Client: The target is a glutaredoxin from Eubacteriales: MSKNVLIYTFETCPYCIRAKRLLSRNNIEFQEVDITNDEDKLNDLEKKTGVGTVPQIFVDGNFIGGCDDLYELYRNKEFPKVFGE

The starting minibinder is: SYLEKQIGQAAKHFEDLMMDIKDPEKRRAALEEAKRLKEGGDYRALLVAMSEVIEKNFPKSLYGKLILPMIAELLKAVDAQ

Here is the predicted structure of the unmutated complex.
Amino acid sequence: MSKNVLIYTFETCPYCIRAKRLLSRNNIEFQEVDITNDEDKLNDLEKKTGVGTVPQIFVDGNFIGGCDDLYELYRNKEFPKVFGE
Amino acid sequence: SYLEKQIGQAAKHFEDLMMDIKDPEKRRAALEEAKRLKEGGDYRALLVAMSEVIEKNFPKSLYGKLILPMIAELLKAVDAQ
């Protein structure tokens, strides 16, 4: 049973594209929430995570970070542990 | 330096986009040329080479269209030094 992966993005964000491409290349299904013009949601995310930028990636509701954090997990071969792949 | 860090970030996006080149030899050649220029410290040539490869191979790519302005800004910064 796969984990529930959610990524918050802006439409014109190269780091968001890079993160999604890494997830897709590793066959990790995810739901994308485009918050480009949703200032209230970005503020809510910042209060929750301490991070005011995109992308913001959650697995089963747990914040795991942004694009650089995702690549760090990948380099350290932690994708099976984090995503169940 | 700050400028070198920004050039490094643009290179990371370039490297990721190069994964869309289907021909392994063509992909490898693009990546090796960029690596050679970066390691040699020829940042102007690196930025120009990356831009030319993106324009030639990915003219309609959304990702490519987002990277190109980043490279253009960095070229201006390099030329201002």

Consultant: All structures and binding effects here are computational predictions, with no experimental measurements behind them.

Client: The first variant is His13Phe + Glu52Asp. On the binder, His13 rests against the target's Pro14, Tyr15 and Arg18, while Glu52 makes no lasting contact. Is predicted binding tighter, looser or the same?

Consultant: Much looser, with no reliable placement on the target predicted. Phenylalanine keeps a ring but removes histidine's polar nitrogens, and aspartate is less comfortable in a helix than glutamate. Either could matter, and the starting design remains the current lead.

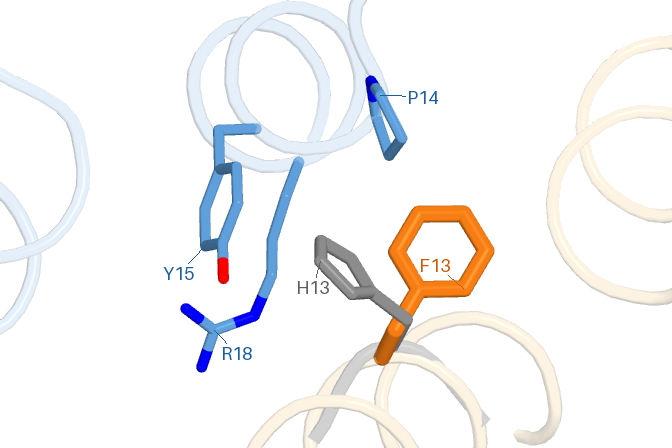
His13Phe is overlaid on the starting pose by target Pro14, Tyr15 and Arg18, with the old side chain gray, the new one orange and target residues blue. Dashes in these pictures mark polar contacts in a single prediction; a bond that most other predictions lack is treated as absent in the text.

Client: How would you characterise Asp16Glu + Leu62Glu? Binder Asp16 lies against target Arg18 and Arg21, forms salt bridges with Arg21 and Arg25, and has a backbone hydrogen bond with Arg21. Binder Leu62 grazes target Ile17.

Consultant: Unfavourable: predicted binding suffers. Glu16 keeps the salt bridges and adds a hydrogen bond to target Tyr71, but the backbone bond goes, and Glu62 makes no steady contact. Preserving charge may not be enough when the reach changes.

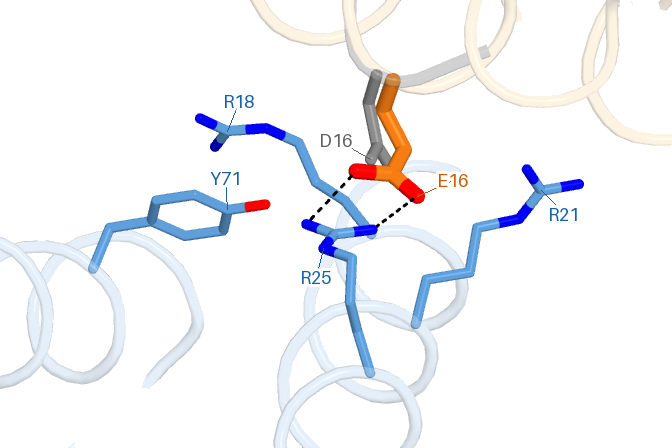
Asp16Glu is shown with target Arg18, Arg21, Arg25 and Tyr71.

Client: What consequence does Gln9Thr + Leu17Tyr have? The binder's Gln9 packs against and hydrogen-bonds to target Tyr15, and its Leu17 just brushes target Arg21.

Consultant: Predicted binding becomes far weaker, with no dependable pose. Threonine branches close to the backbone and may meet Tyr15 poorly, or the larger ring at binder position 17 may crowd its surroundings.

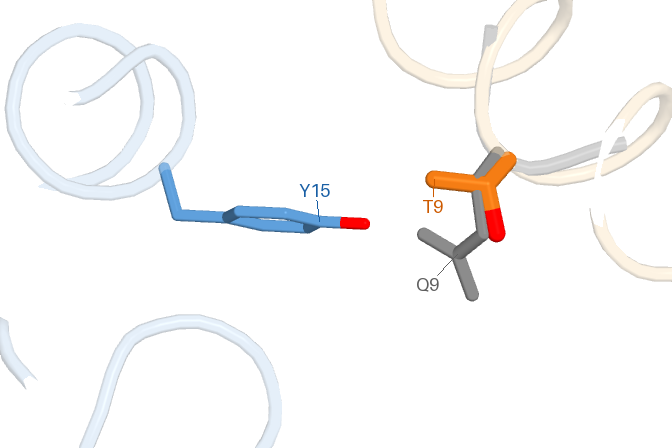
Gln9Thr is overlaid on the lead's pose beside target Tyr15.

Client: What is the verdict on Tyr63Ser + Leu66His? Binder Tyr63 covers target Pro14, Ile17 and Arg21, and binder Leu66 sits against target Thr12.

Consultant: Far looser, by prediction, and the complex is left uncertain. Serine removes a broad ring and histidine makes a greasy side chain polar, which probably undermines the fourth helix's hydrophobic packing.

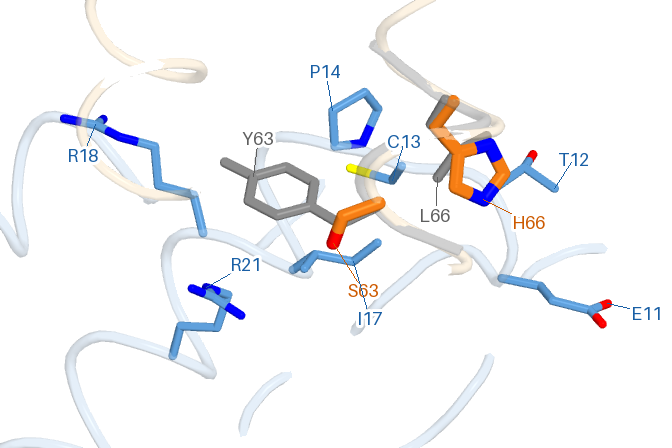
Tyr63Ser + Leu66His is overlaid on the lead's pose near target Thr12, Pro14, Ile17 and Arg21.

Client: And the effect of Lys12Arg + Asp16Ser? The binder's Lys12 skims target Arg18, while its Asp16 pairs with target Arg21 and Arg25.

Consultant: Strongly unfavourable in the prediction, with no trustworthy pose. Serine cannot form salt bridges, and arginine keeps a positive charge facing an already positive patch, so the attraction there probably fades.

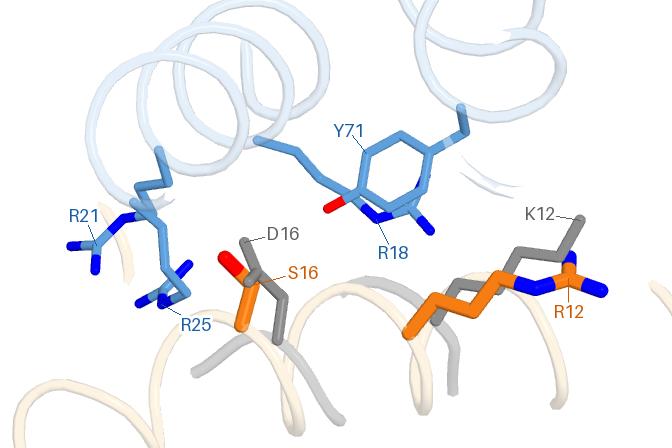
Lys12Arg + Asp16Ser is shown with target Arg18, Arg21 and Arg25.

Client: What follows from Leu62Val + Leu66Trp? These binder leucines respectively graze target Ile17 and lean on target Thr12.

Consultant: Binding is expected to weaken greatly, and no convincing arrangement emerges. Both replacements are hydrophobic, so shape may be the issue: valine is short and branched, and tryptophan is much bulkier than leucine.

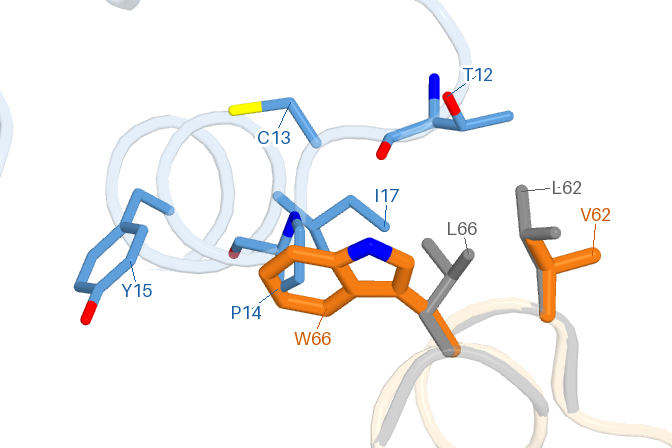
Leu62Val + Leu66Trp is overlaid on the lead's pose near target Thr12, Pro14 and Ile17.

Client: Tighter, looser or the same for Lys12Asp + Leu62Tyr? The old binder residues only brush target Arg18 and Ile17, respectively.

Consultant: Tighter, as predicted, and this becomes the current lead. Binder Tyr62 packs against target Ile17 and hydrogen-bonds to the backbone of target Glu11. Binder Asp12 hydrogen-bonds to target Tyr15, while binder Gln9 loses that bond. Tyrosine's reach and the charge reversal near the target's arginines could both contribute.

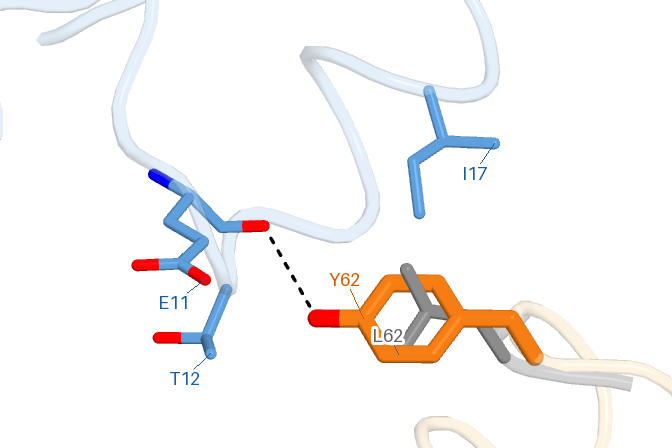
Leu62Tyr is shown with target Glu11, Thr12 and Ile17.

Client: How would you describe Asp16Leu + Met70Tyr? Binder Asp16 still bridges target Arg21 and Arg25, and binder Met70 now lightly touches target Pro14.

Consultant: Very unfavourable: the prediction finds no secure pose. Leucine offers the arginines no charged partner, a plausible cause, though the added ring at binder position 70 may also interfere.

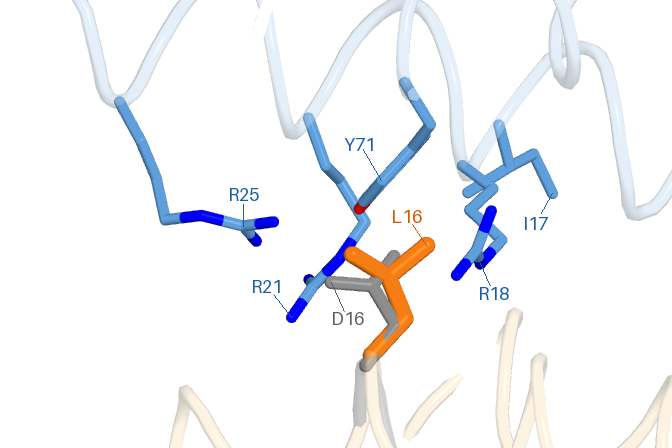
Asp16Leu is overlaid on the lead's pose near target Arg18, Arg21 and Arg25.

Client: What does His13Phe + Leu17Lys do to binding? Binder His13 contacts target Pro14, Tyr15 and Arg18, and binder Leu17 is at the fringe of target Arg21.

Consultant: Predicted binding becomes much weaker, and the binder shifts. Phe13 keeps Pro14 and Tyr15 but misses Arg18, and Lys17 has no steady partner. Binder Tyr2 picks up target Phe10, Ile35 and Thr36, but binder Gln9 slips off Tyr15, and binder Asp16 loses Arg18 and its backbone bond with Arg21. Lysine may be repelled by the target's arginines, though its effect is not isolated.

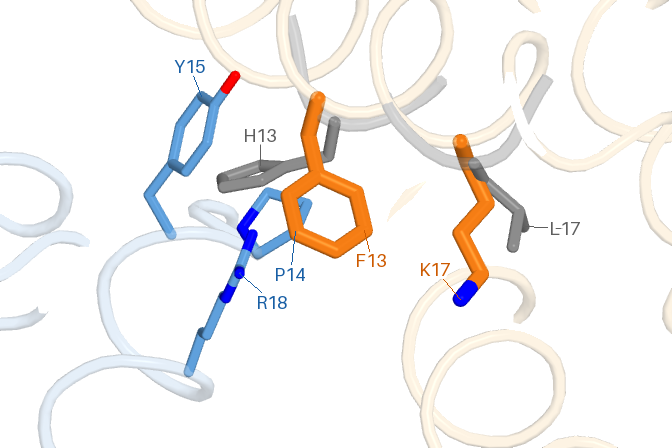
His13Phe + Leu17Lys is shown near target Pro14, Tyr15 and Arg18, with the old binder overlaid on the new pose.

Client: Your verdict on Gln9Asp + His13Met? Binder Gln9 rests on target Tyr15, and binder His13 spans target Pro14, Tyr15 and Arg18.

Consultant: Tighter in the prediction, so both swaps join the current lead. Asp9 packs against and hydrogen-bonds to Tyr15, despite sitting near the like charge of target Asp68, which now pairs with binder Lys5. Met13 covers Pro14 and Tyr15. Binder Tyr63 gains Arg18 as binder Asp16 loses it, and binder Leu66 gains Pro14. The restored hydrogen bond and nonpolar packing may both help.

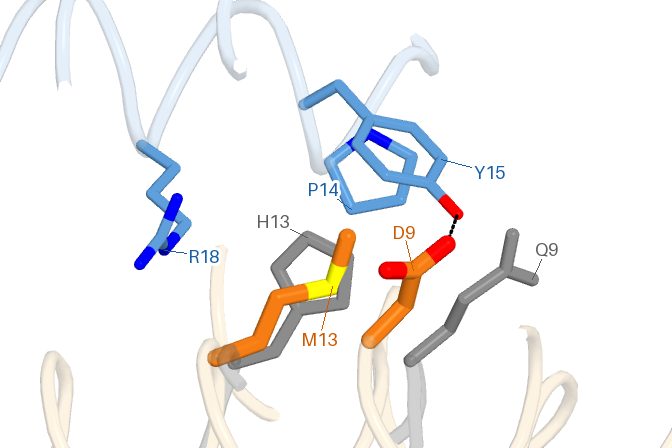
Gln9Asp + His13Met is shown with target Pro14, Tyr15 and Arg18.

Client: How does Asp9Met + Tyr63Trp fare? Binder Asp9 bonds to target Tyr15, and binder Tyr63 lies across target Pro14, Ile17, Arg18 and Arg21.

Consultant: Predicted binding suffers badly, with no credible pose. Methionine gives up aspartate's strong hydrogen bonding, and tryptophan may be too wide for the space tyrosine fills.

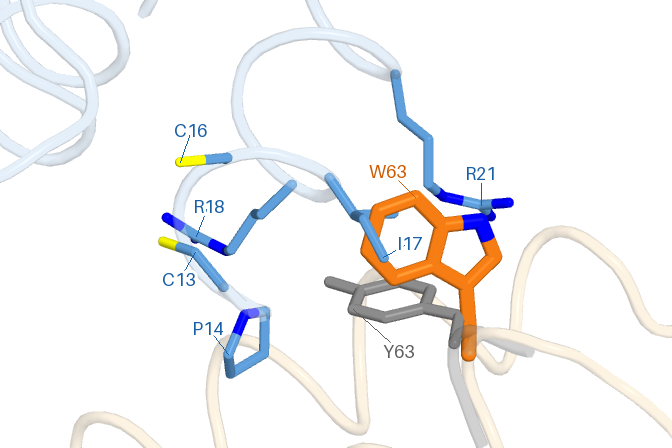
Tyr63Trp is overlaid on the lead's pose near target Pro14, Ile17, Arg18 and Arg21.

Client: What comes of Met13Thr + Asp20Glu? The binder's Met13 sits on target Pro14 and Tyr15, and its Asp20 forms a salt bridge with target Arg21.

Consultant: Much weaker binding is predicted, and the placement is unresolved. Threonine is probably too short to cover those rings, while glutamate's extra length could disturb the charge pairing.

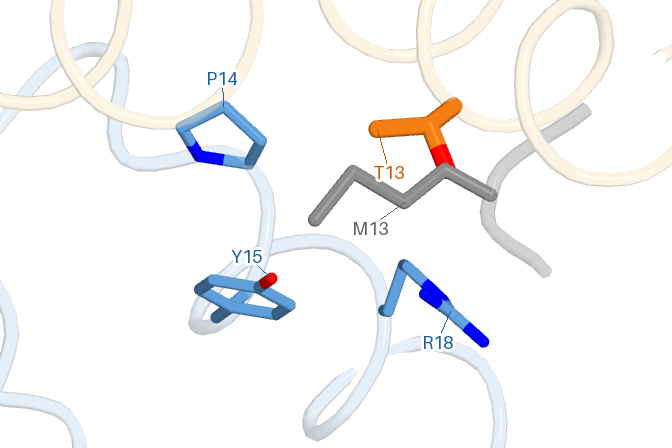
Met13Thr is shown with target Pro14, Tyr15 and Arg18.

Client: Is Asp12Tyr + Leu66Phe tighter, looser or the same? In this lead, binder Asp12 only skirts target Arg18, and binder Leu66 contacts target Thr12 and Pro14.

Consultant: Far looser, with no reliable complex predicted. A negative charge disappears near the target's arginines. Binder position 66 may also lack room for a ring, which would fit the histidine and tryptophan variants.

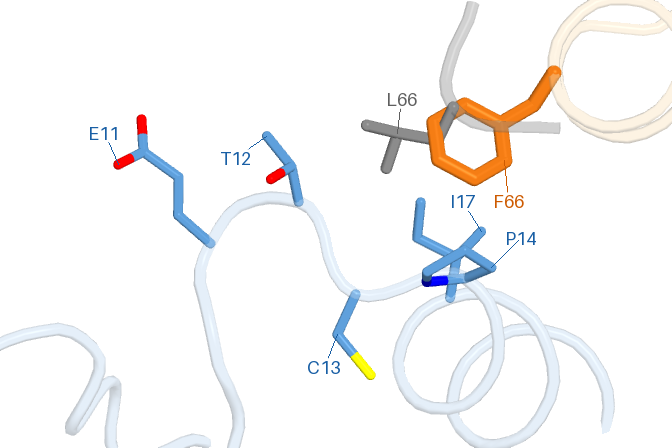
Leu66Phe is shown with target Thr12, Pro14 and Ile17.

Client: How would you characterise Asp9Glu + Asp16Gly? These binder aspartates engage target Tyr15 and target Arg21 and Arg25, respectively.

Consultant: Sharply unfavourable, as the prediction settles on no firm pose. Glycine removes the salt-bridging side chain and tends to loosen helices. Glutamate might also bring its charge closer to target Asp68.

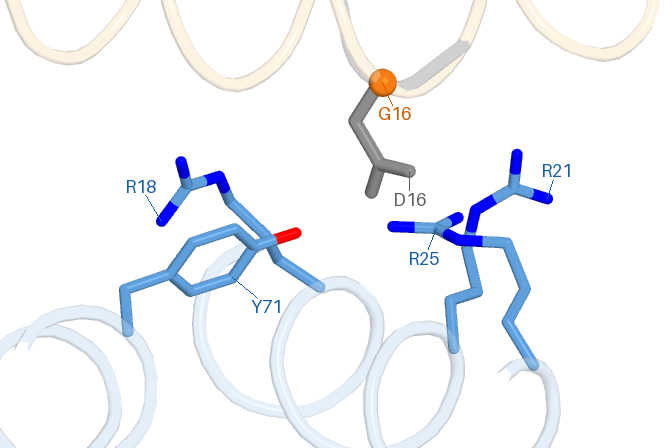
Asp16Gly is overlaid on the lead's pose near target Arg18, Arg21 and Arg25.

Client: What consequence does Asp16Glu + Leu17Tyr have? Binder Asp16 pairs with target Arg21 and Arg25, and neighbouring Leu17 grazes Arg21.

Consultant: Predicted binding becomes far weaker, without a dependable pose. Glu16 still allowed a pose earlier, whereas neither Tyr17 variant gives one. That casts suspicion on the tyrosine, although the accompanying residues differ.

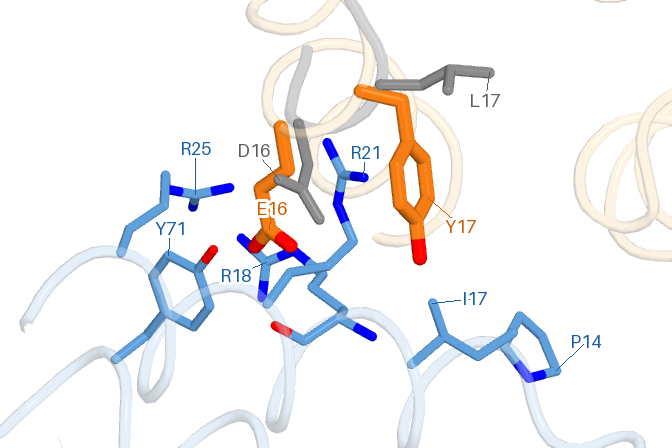
Asp16Glu + Leu17Tyr is overlaid on the lead's pose near target Arg18, Arg21 and Arg25.

Client: And the verdict on Asp9Tyr + Asp16Gln? Binder Asp9 holds target Tyr15, and binder Asp16 bridges target Arg21 and Arg25.

Consultant: Much looser, by prediction, with the binder's position in doubt. Glutamine can hydrogen-bond but lacks the charge the arginines seem to favour, and tyrosine may be too bulky beside Tyr15.

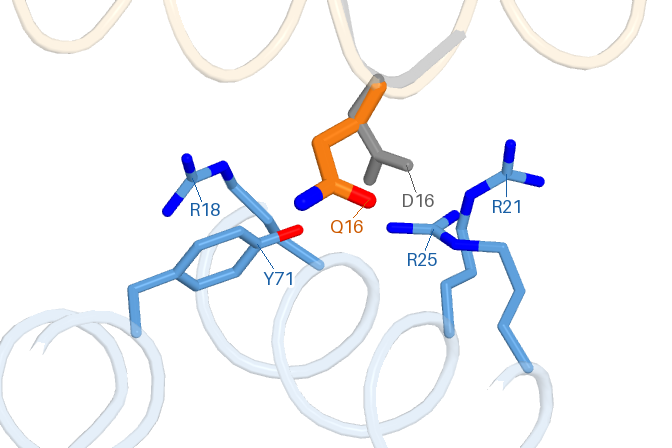
Asp16Gln is overlaid on the lead's pose near target Arg18, Arg21 and Arg25.

Client: What is the effect of Met13Phe + Met19Gln? Binder Met13 packs against target Pro14 and Tyr15, while binder Met19 has no regular contact.

Consultant: Favourable: predicted binding improves, giving a new current lead. Phe13 covers Pro14, Tyr15 and Arg18, and Gln19 brushes target Arg21 and Arg25. Binder Asp12 and Asp16 now pack against Arg18, though binder Leu66 loses Pro14. A flat nonpolar ring plausibly suits this patch. Both earlier Phe13 variants fared badly, however, so the surrounding swaps appear to matter.

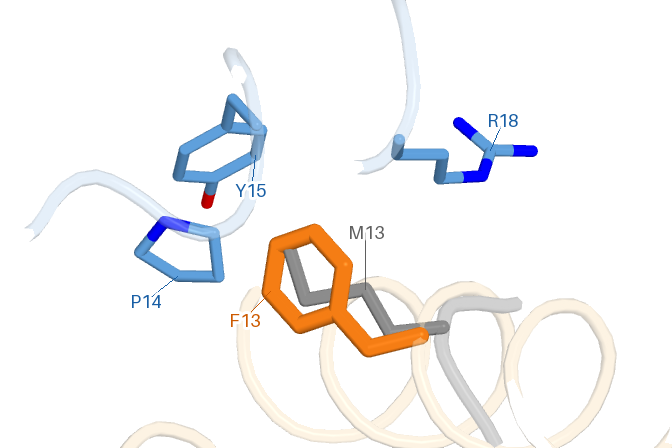
Met13Phe is shown with target Pro14, Tyr15 and Arg18.

Client: What happens with Phe13His + Pro69Ala? Binder Phe13 lies across target Pro14, Tyr15 and Arg18, and binder Pro69 makes no sustained contact.

Consultant: Predicted binding becomes weaker. His13 touches the same residues, Ala69 stays clear of the target, and binder Met70 gains Pro14, so the contacts don't explain the decline. The more polar ring or a change in the fourth helix's shape might.

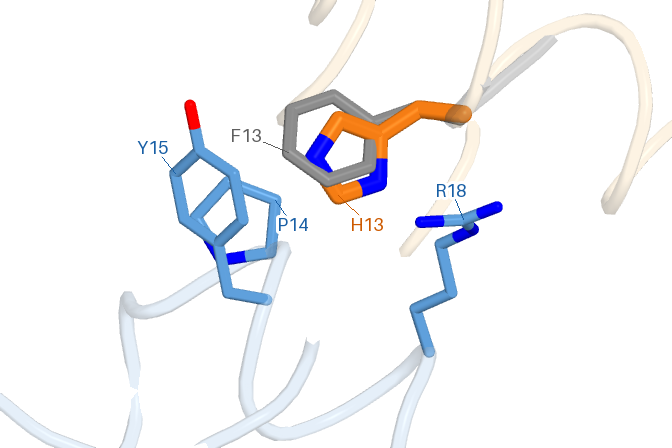
Phe13His is shown with target Pro14, Tyr15 and Arg18.

Client: Tighter, looser or the same for Glu4Lys + Pro24Glu? Neither binder residue consistently touches the target.

Consultant: About the same in the prediction, and the current lead stays. Neither replacement makes a steady contact, which probably explains why so little changes.

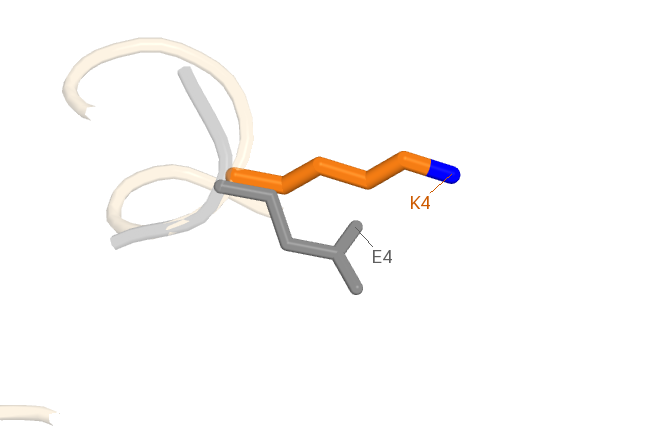
Glu4Lys is shown with no target residue close enough to draw.

Client: Which design is best overall?

Consultant: The one carrying Gln9Asp + Lys12Asp + His13Phe + Met19Gln + Leu62Tyr. It is predicted to bind far better than the start, and its modelled interface is confident.

Its sequence is: SYLEKQIGDAADFFEDLMQDIKDPEKRRAALEEAKRLKEGGDYRALLVAMSEVIEKNFPKSYYGKLILPMIAELLKAVDAQ

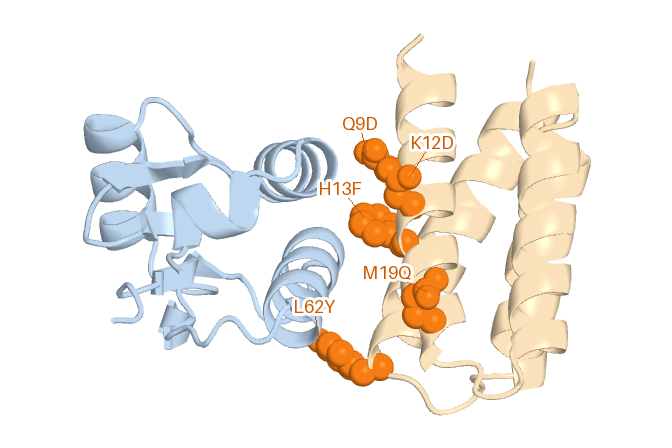
The whole final complex shows the target in pale blue, the binder in pale orange and the side chains that differ from the start as orange spheres.

Client: What does this target want from a binder?

Consultant: The predictions favour short acidic side chains around a hydrophobic centre. On the binder's first helix, Asp12 forms a salt bridge with target Arg18, Asp16 with Arg21 and Arg25, and Asp20 with Arg21. Binder Asp9 hydrogen-bonds to target Tyr15, and binder Phe13 covers target Pro14, Tyr15 and Arg18.

On the fourth helix, they favour Tyr62, which reaches target Ile17 and the Glu11 backbone, Tyr63 across target Pro14, Ile17 and Arg21, and Leu66 against target Thr12.

They argue against replacing binder Asp16, even with glutamate, against serine or tryptophan at binder position 63, rings at 66, and tyrosine or lysine at 17. Since every variant pairs swaps, these preferences are inferences, and Phe13 shows how differently one residue can fare in different company.